Biochemist: An exposed tyrosine stands out at this site on the nucleotide-binding protein Suden_0039. What are we starting with?

Target: MAKEYSFDISAKIDMQSFKNAINLVDKEVANRYDFKGTTYEVDYKEKDKLLVMVASSDNKLDALKDIVITKLLKQNLSSKVLEEQKTENSSGNNRKVTFKIVDYIESKEAKKIAAEIKNLKLKVTAQIEGDSIRVKGAKLDDLQKVIATIRSMEWEAPLVFENMR

Starting minibinder: MTLEEEYSERMAELAEKQLDAIVELVERAKSEEIREEVLSLGGELLSDMQKDFLDIASATDDEQARENLKVYFKLAERRIERFREEFRNQ

Predicted structure:
């Protein structure tokens, strides 16, 4: 009697968790003494998949980036969900940074992940299904080894391991 | 979230609140001597908190908790330096 286990590797973002993180950023910046009396903005442009931030100096802009990282972490989101695009001058001698929101695994990287799983030489299969990878095997211990191994490697995408069944 | 992750998150939150209070005291200080004393006390406080974070990180096998602690240490250090830069420039 064979039982088969599976799980998915994806880069999907729980958008409610992301919005919660942005709300927490807003609350913290509003209460931070070092931003009092300064210009700042944290603007999540949902339709464009962009996060735009403004601060009165590069130093303050770096502080905003750090606050964002902290709140993403609290919501169990990787900082890799944000990819810095550019930093530029804004009105009033302010500085502005734009981030792209990354919620996908590139096809080339998905193929690399599948190849690394195959290189473990475990009795598992890895199948690329759209923008995720399904991993199947008869032994739960083998699937746990796959997860541990892939987590220990460096990937560009903000990988999530979910739907273990 | 593990207990270690929750503990480190709460310690980071406390550090940020104490830093905010220190910045306010520096801004309100009436003399350079008082500002220097408050900065010195703030530095000692943050150094103590960093030591506690490092002790927790070295004691845990939880990889996610260790990565979270590293992020919190890095961010605390960067806030100390940004605060000192602002003081030097005033």
């Amino acid at each position: 009697m064979a039982k088969e286990y599976s799980f998915d590797i994806s880069a999907k973002i729980d958008m409610q968790s992301f919005k919660n993180a942005i709300n927490l950023v807003d609350k913290e910046v509003a209460n931070r003494y070092d931003f009092k009396g300064t210009t700042y903005e944290v603007d999540y442009k949902e339709k464009d998949k962009l996060l735009v931030m403004v601060a009165s100096s590069d130093n303050k802009l770096d502080a905003l980036k750090d606050i964002v990282i902290t709140k993403l972490l609290k919501q169990n989101l990787s900082s890799k969900v944000l990819e810095e695009q550019k930093t530029e001058n804004s009105s009033g001698n302010n500085r502005k940074v734009t981030f792209k929101i990354v919620d996908y695994i590139e096809s080339k990287e998905a193929k690399k992940i599948a190849a690394e799983i195959k290189n473990l030489k475990l009795k598992v299969t890895a199948q690329i299904e759209g923008d995720s990878i399904r991993v199947k095997g008869a032994k739960l211990d083998d699937l746990q080894k796959v997860i541990a191994t892939i987590r220990s490697m460096e990937w560009e995408a903000p990988l999530v391991f979910e739907n273990m069944r | 979230m593990t207990l270690e992750e929750e503990y480190s998150e709460r310690m980071a939150e406390l550090a940020e609140k104490q830093l905010d209070a220190i910045v306010e005291l520096v801004e309100r200080a009436k003399s350079e001597e008082i500002r220097e004393e408050v900065l010195s006390l703030g530095g000692e406080l943050l150094s103590d908190m960093q030591k506690d974070f490092l002790d927790i990180a070295s004691a845990t096998d939880d990889e996610q908790a260790r990565e979270n602690l590293k992020v919190y240490f890095k961010l605390a250090e960067r806030r100390i330096e940004r605060f000192r830069e602002e003081f030097r420039n005033q």

Structural biologist: That tyrosine is the target's Tyr33, beside Arg32 and Asp34. The site continues along a helix bearing Lys60, Asp66, Leu73 and Lys74, and the binder meets it with its first and third helices. All structures and binding effects here are computed estimates, untested by experiment. Each variant is compared with the reference, the best design so far.

Biochemist: What happens with the binder substitutions E13D and R82E?

Structural biologist: They are expected to hurt. In the reference, binder Glu13 pairs with target Lys74, and binder Arg82 with target Asp66. The variant cannot be placed reliably, but a glutamate facing that aspartate would plausibly be repelled.

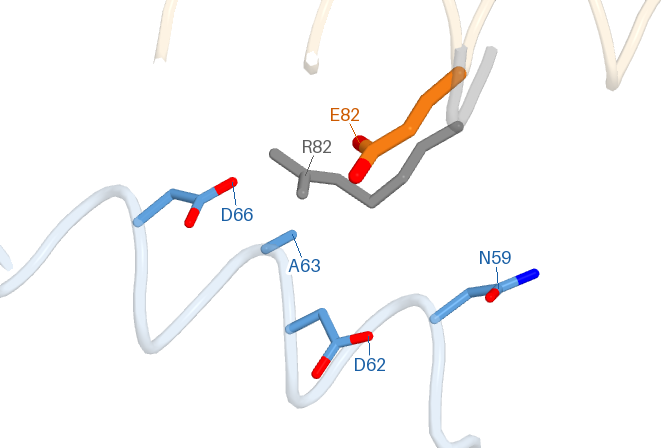
R82E near target Asn59, Asp62, Ala63 and Asp66, with the old side chain gray, the new orange and target residues blue. These views use one predicted model apiece and draw its polar contacts as dashes; the text goes by what most predictions agree on, which may be fewer bonds.

Biochemist: And R82E with E86K, both in helix three?

Structural biologist: This underperforms in silico, again with an uncertain placement. Binder Glu86 normally forms a salt bridge with target Lys60, so both substitutions probably exchange attraction for repulsion.

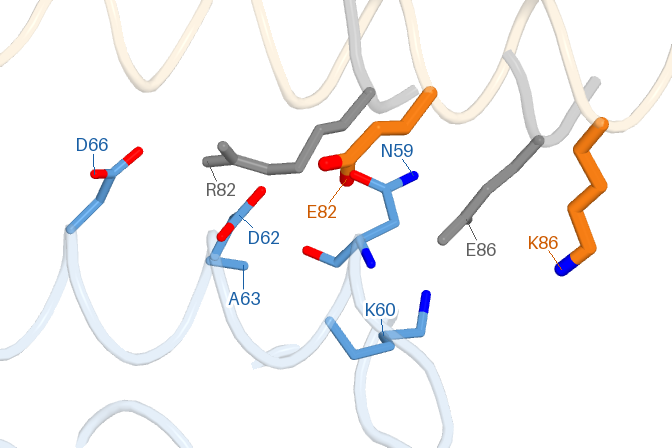
R82E and E86K, overlaid on the earlier pose, with target Asn59, Lys60, Asp62, Ala63 and Asp66.

Biochemist: What about E27Y and R28K in helix one?

Structural biologist: They are predicted to stabilize the complex greatly, and this becomes the reference. Binder Glu27 lay against target Tyr33; the tyrosine also reaches Asp34, perhaps because a ring offers more surface and no charge to clash with aspartate. Binder Lys28 grazes Tyr33, where arginine had no lasting contact, and binder Glu16 gains a salt bridge to target Lys74.

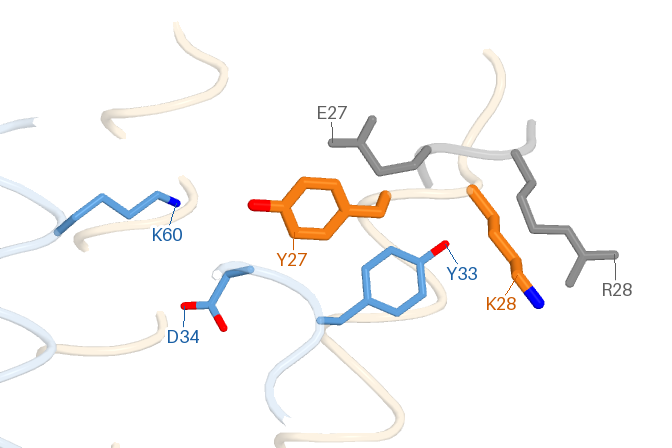
E27Y and R28K with target Tyr33, Asp34 and Lys60.

Biochemist: How do V71L and R79I fare?

Structural biologist: They are predicted to be very harmful. Binder Val71 rests on target Leu73, and binder Arg79 lies against target Arg32 despite their shared charge. Without a dependable model of the variant, neither substitution can be singled out.

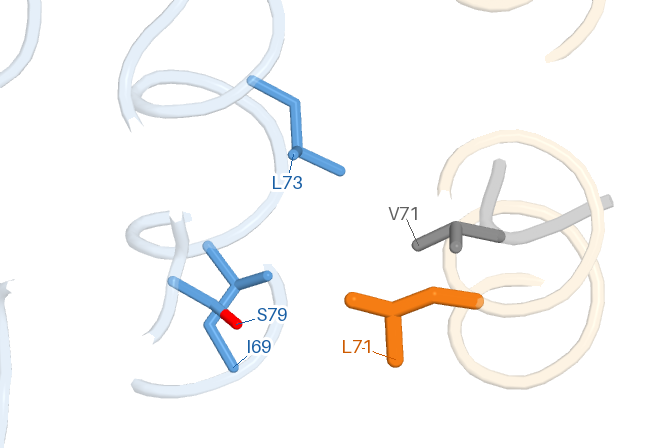
V71L with target Ile69, Leu73 and Ser79.

Biochemist: Suppose two glutamates are shortened, E16D and E86D?

Structural biologist: That is expected to hurt. Binder Asp86 keeps the bridge to target Lys60 and adds a hydrogen bond to Asn59. Binder Asp16, however, loses target Lys74, suggesting that reach matters there.

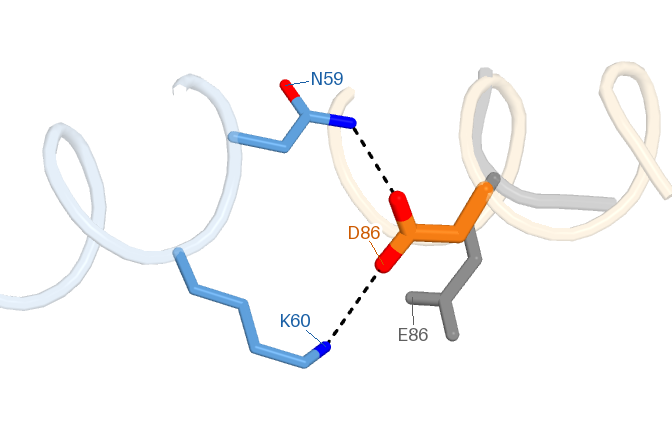
E86D with target Asn59 and Lys60.

Biochemist: What do Y27E and E85Q do?

Structural biologist: They underperform badly in silico. Binder Glu27 retains target Tyr33 but gives up Asp34, and binder Glu24 slips off Tyr33. Binder position 85 only brushes target Asn59 either way, making the missing ring the likelier cause.

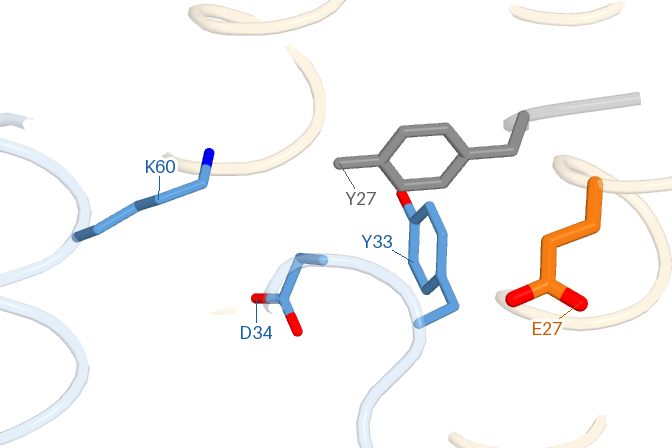
Y27E with target Tyr33, Asp34 and Lys60.

Biochemist: And V23M with Y72T?

Structural biologist: The pair is predicted to destabilize the complex severely. Binder Tyr72 covers target Thr70 and Leu73, which the smaller threonine seems unable to reach. Binder Met23 loses valine's faint contact with target Tyr33, while binder Glu9 and Phe83 leave target Lys74 and Asp34, respectively.

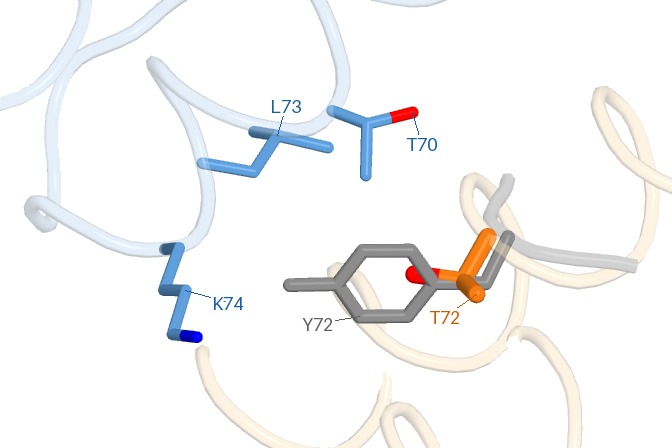
Y72T with target Thr70, Leu73 and Lys74.

Biochemist: What if Y27E comes with R79N?

Structural biologist: That is expected to hurt a great deal. No trustworthy arrangement emerges, but the binder gives up both the ring against target Tyr33 and the long side chain against Arg32.

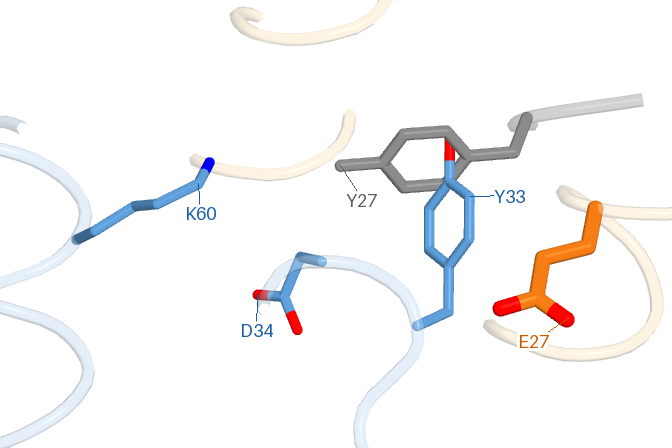
Y27E beside target Tyr33, Asp34 and Lys60.

Biochemist: And Y27E with N89E, near the binder's end?

Structural biologist: This also underperforms by a wide margin in silico. Binder position 89 has no stable contact before or after. Binder Glu27 again misses target Asp34, and the bridge from binder Glu16 to target Lys74 disappears. Suspicion falls mainly on losing the tyrosine.

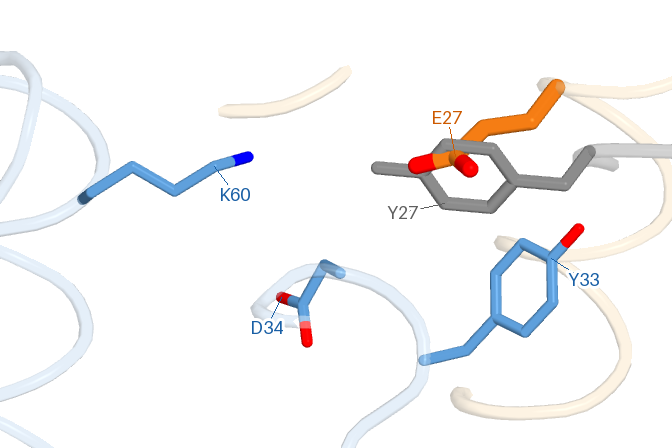
Y27E with target Tyr33, Asp34 and Lys60.

Biochemist: How about Y72F and R78W?

Structural biologist: They are predicted to be highly harmful. Phenylalanine keeps the ring that meets target Thr70 and Leu73 but lacks its hydroxyl, and tryptophan cannot reproduce binder Arg78's salt bridge to target Asp66. The placement is too uncertain to apportion blame.

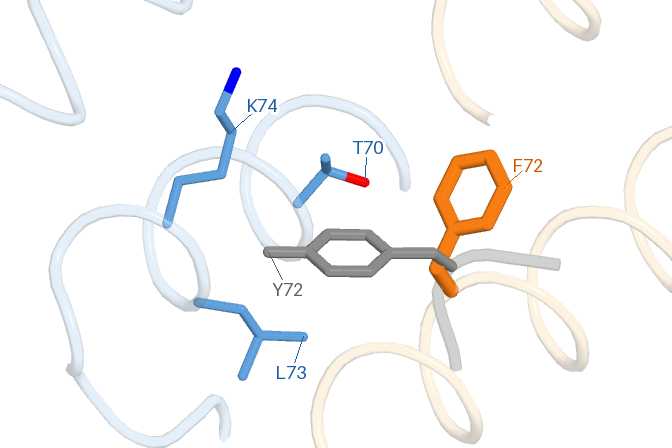
Y72F with target Thr70, Leu73 and Lys74.

Biochemist: What comes of D20E with R79N?

Structural biologist: They are expected to hurt. Binder Asn79 hydrogen-bonds to target Arg32, removing a like-charge pairing, but binder Glu20 loses aspartate's light touch on that residue. Binder Glu9 and Glu16 also release target Lys74, though Glu16 picks up Lys71. The local gain apparently fails to offset the wider losses.

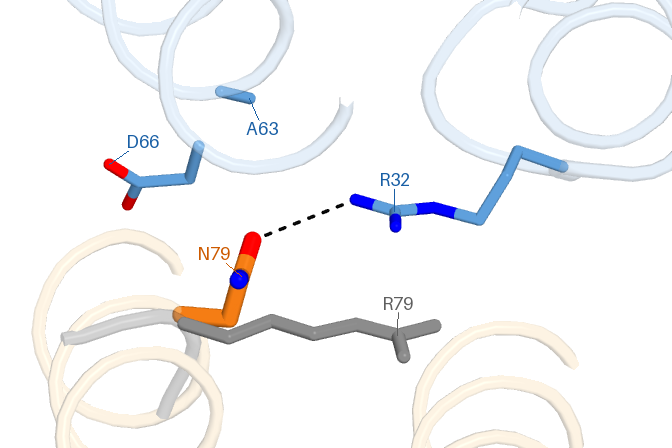
R79N with target Arg32, Ala63 and Asp66.

Biochemist: And E5D with R79I?

Structural biologist: The prediction is a strongly destabilized complex, with no reliable geometry. Binder Glu5 only skims target Asn76, so I suspect the isoleucine, whose short, branched side chain may fit poorly against target Arg32.

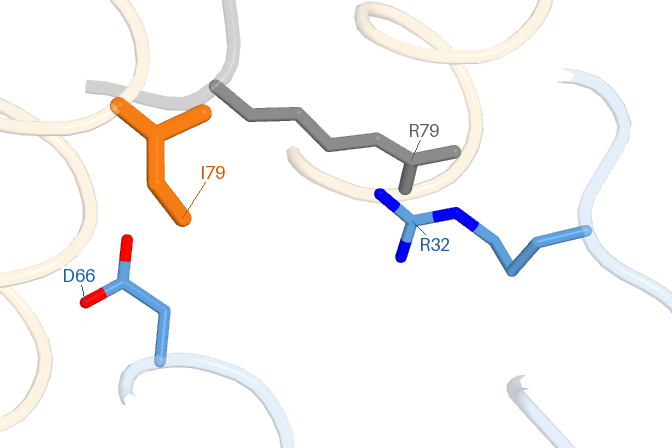
R79I with target Arg32 and Asp66.

Biochemist: What about E13W and R82E?

Structural biologist: They are expected to hurt considerably. The binder loses the charges that pair with target Lys74 and Asp66, a plausible explanation, although the new contacts cannot be determined.

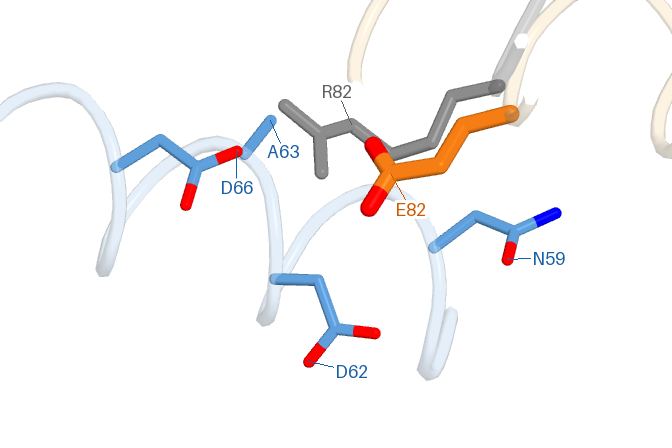
R82E with target Asn59, Asp62, Ala63 and Asp66.

Biochemist: How do Y72Q and R78H compare?

Structural biologist: They underperform heavily in silico. Binder Gln72 fails to hold target Thr70 and Leu73, while binder His78, shorter than arginine and mostly neutral, scarcely reaches target Asp66. Both nonpolar contact and charge pairing suffer.

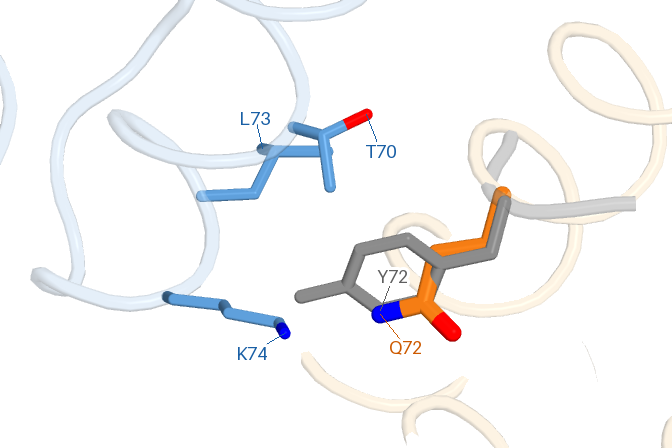
Y72Q with target Thr70, Leu73 and Lys74.

Biochemist: And Y27W with R82S?

Structural biologist: These are predicted to do substantial harm. Binder Trp27 preserves the contacts with target Tyr33 and Asp34. Binder Ser82 merely brushes target Asn59, losing Asp62, Ala63 and the Asp66 bridge. That points to the missing arginine, without clearing tryptophan.

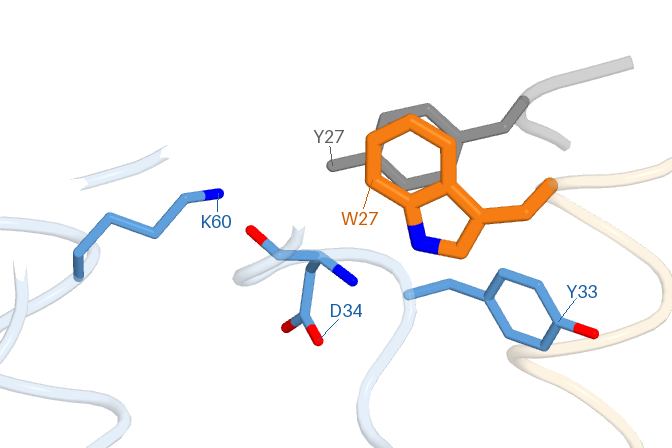
Y27W with target Tyr33, Asp34 and Lys60.

Biochemist: What happens with E9I and E13D?

Structural biologist: This variant outperforms in silico and becomes the reference. Binder Ile9 lies against target Lys74, as glutamate did, and may better suit the nonpolar stem of lysine. Binder Asp13 maintains the salt bridge to its charged tip. E13D's earlier setback may therefore reflect its partner, R82E.

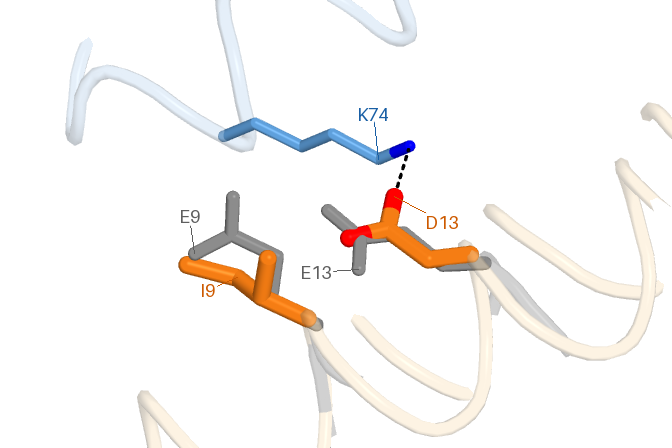
E9I and E13D with target Lys74.

Biochemist: And E4A with E5L?

Structural biologist: They are expected to help, and both are kept. Binder position 4 remains without a persistent contact, and Leu5 skims target Asn76 as glutamate did, so local contacts explain little. Elsewhere, binder Val23 settles against target Asp34, and binder Glu16 no longer sits close to the like-charged target Glu28.

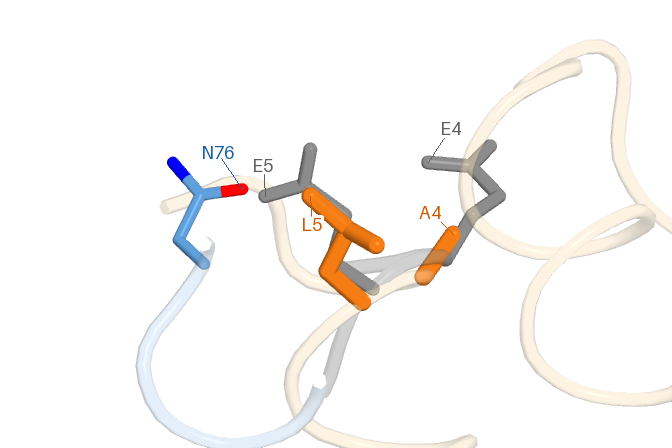
E4A and E5L with target Asn76.

Biochemist: Which design comes out best overall?

Structural biologist: That last one, carrying E4A, E5L, E9I, E13D, E27Y and R28K. It far outperforms the start in silico, with a confidently modeled interface in which binder Tyr27 also hydrogen-bonds to target Lys60.

Final minibinder: MTLALEYSIRMADLAEKQLDAIVELVYKAKSEEIREEVLSLGGELLSDMQKDFLDIASATDDEQARENLKVYFKLAERRIERFREEFRNQ

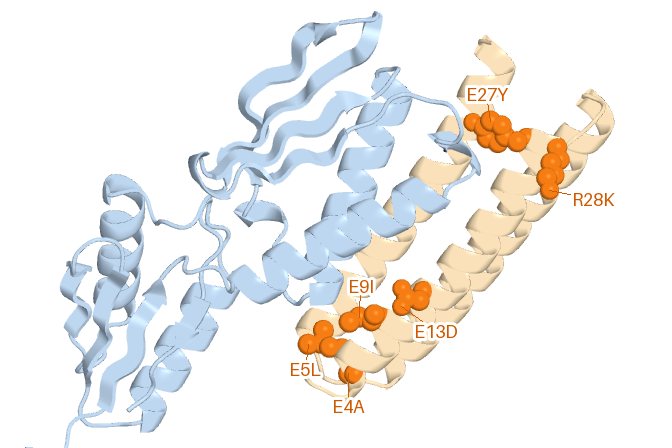
The final complex, target pale blue and binder pale orange, with side chains changed from the start as orange spheres.

Biochemist: So what does this target want from a binder?

Structural biologist: The substitutions came in pairs, so individual preferences are inferences. The predictions favor tyrosine at binder position 27 against target Tyr33 and Asp34, and tyrosine at 72, with nonpolar Val71 and Leu75, over the target's helix around Leu73. They favor binder arginines at 78 and 82 for target Asp66, and an acid at 86 for target Lys60. Target Lys74 suits a nonpolar side chain at binder position 9, an acid at 13 and glutamate's reach at 16. Keep binder Arg79, despite its like-charged neighbor. Avoid reversing the paired charges, shortening the arginines, or trading either tyrosine for a nonaromatic polar residue.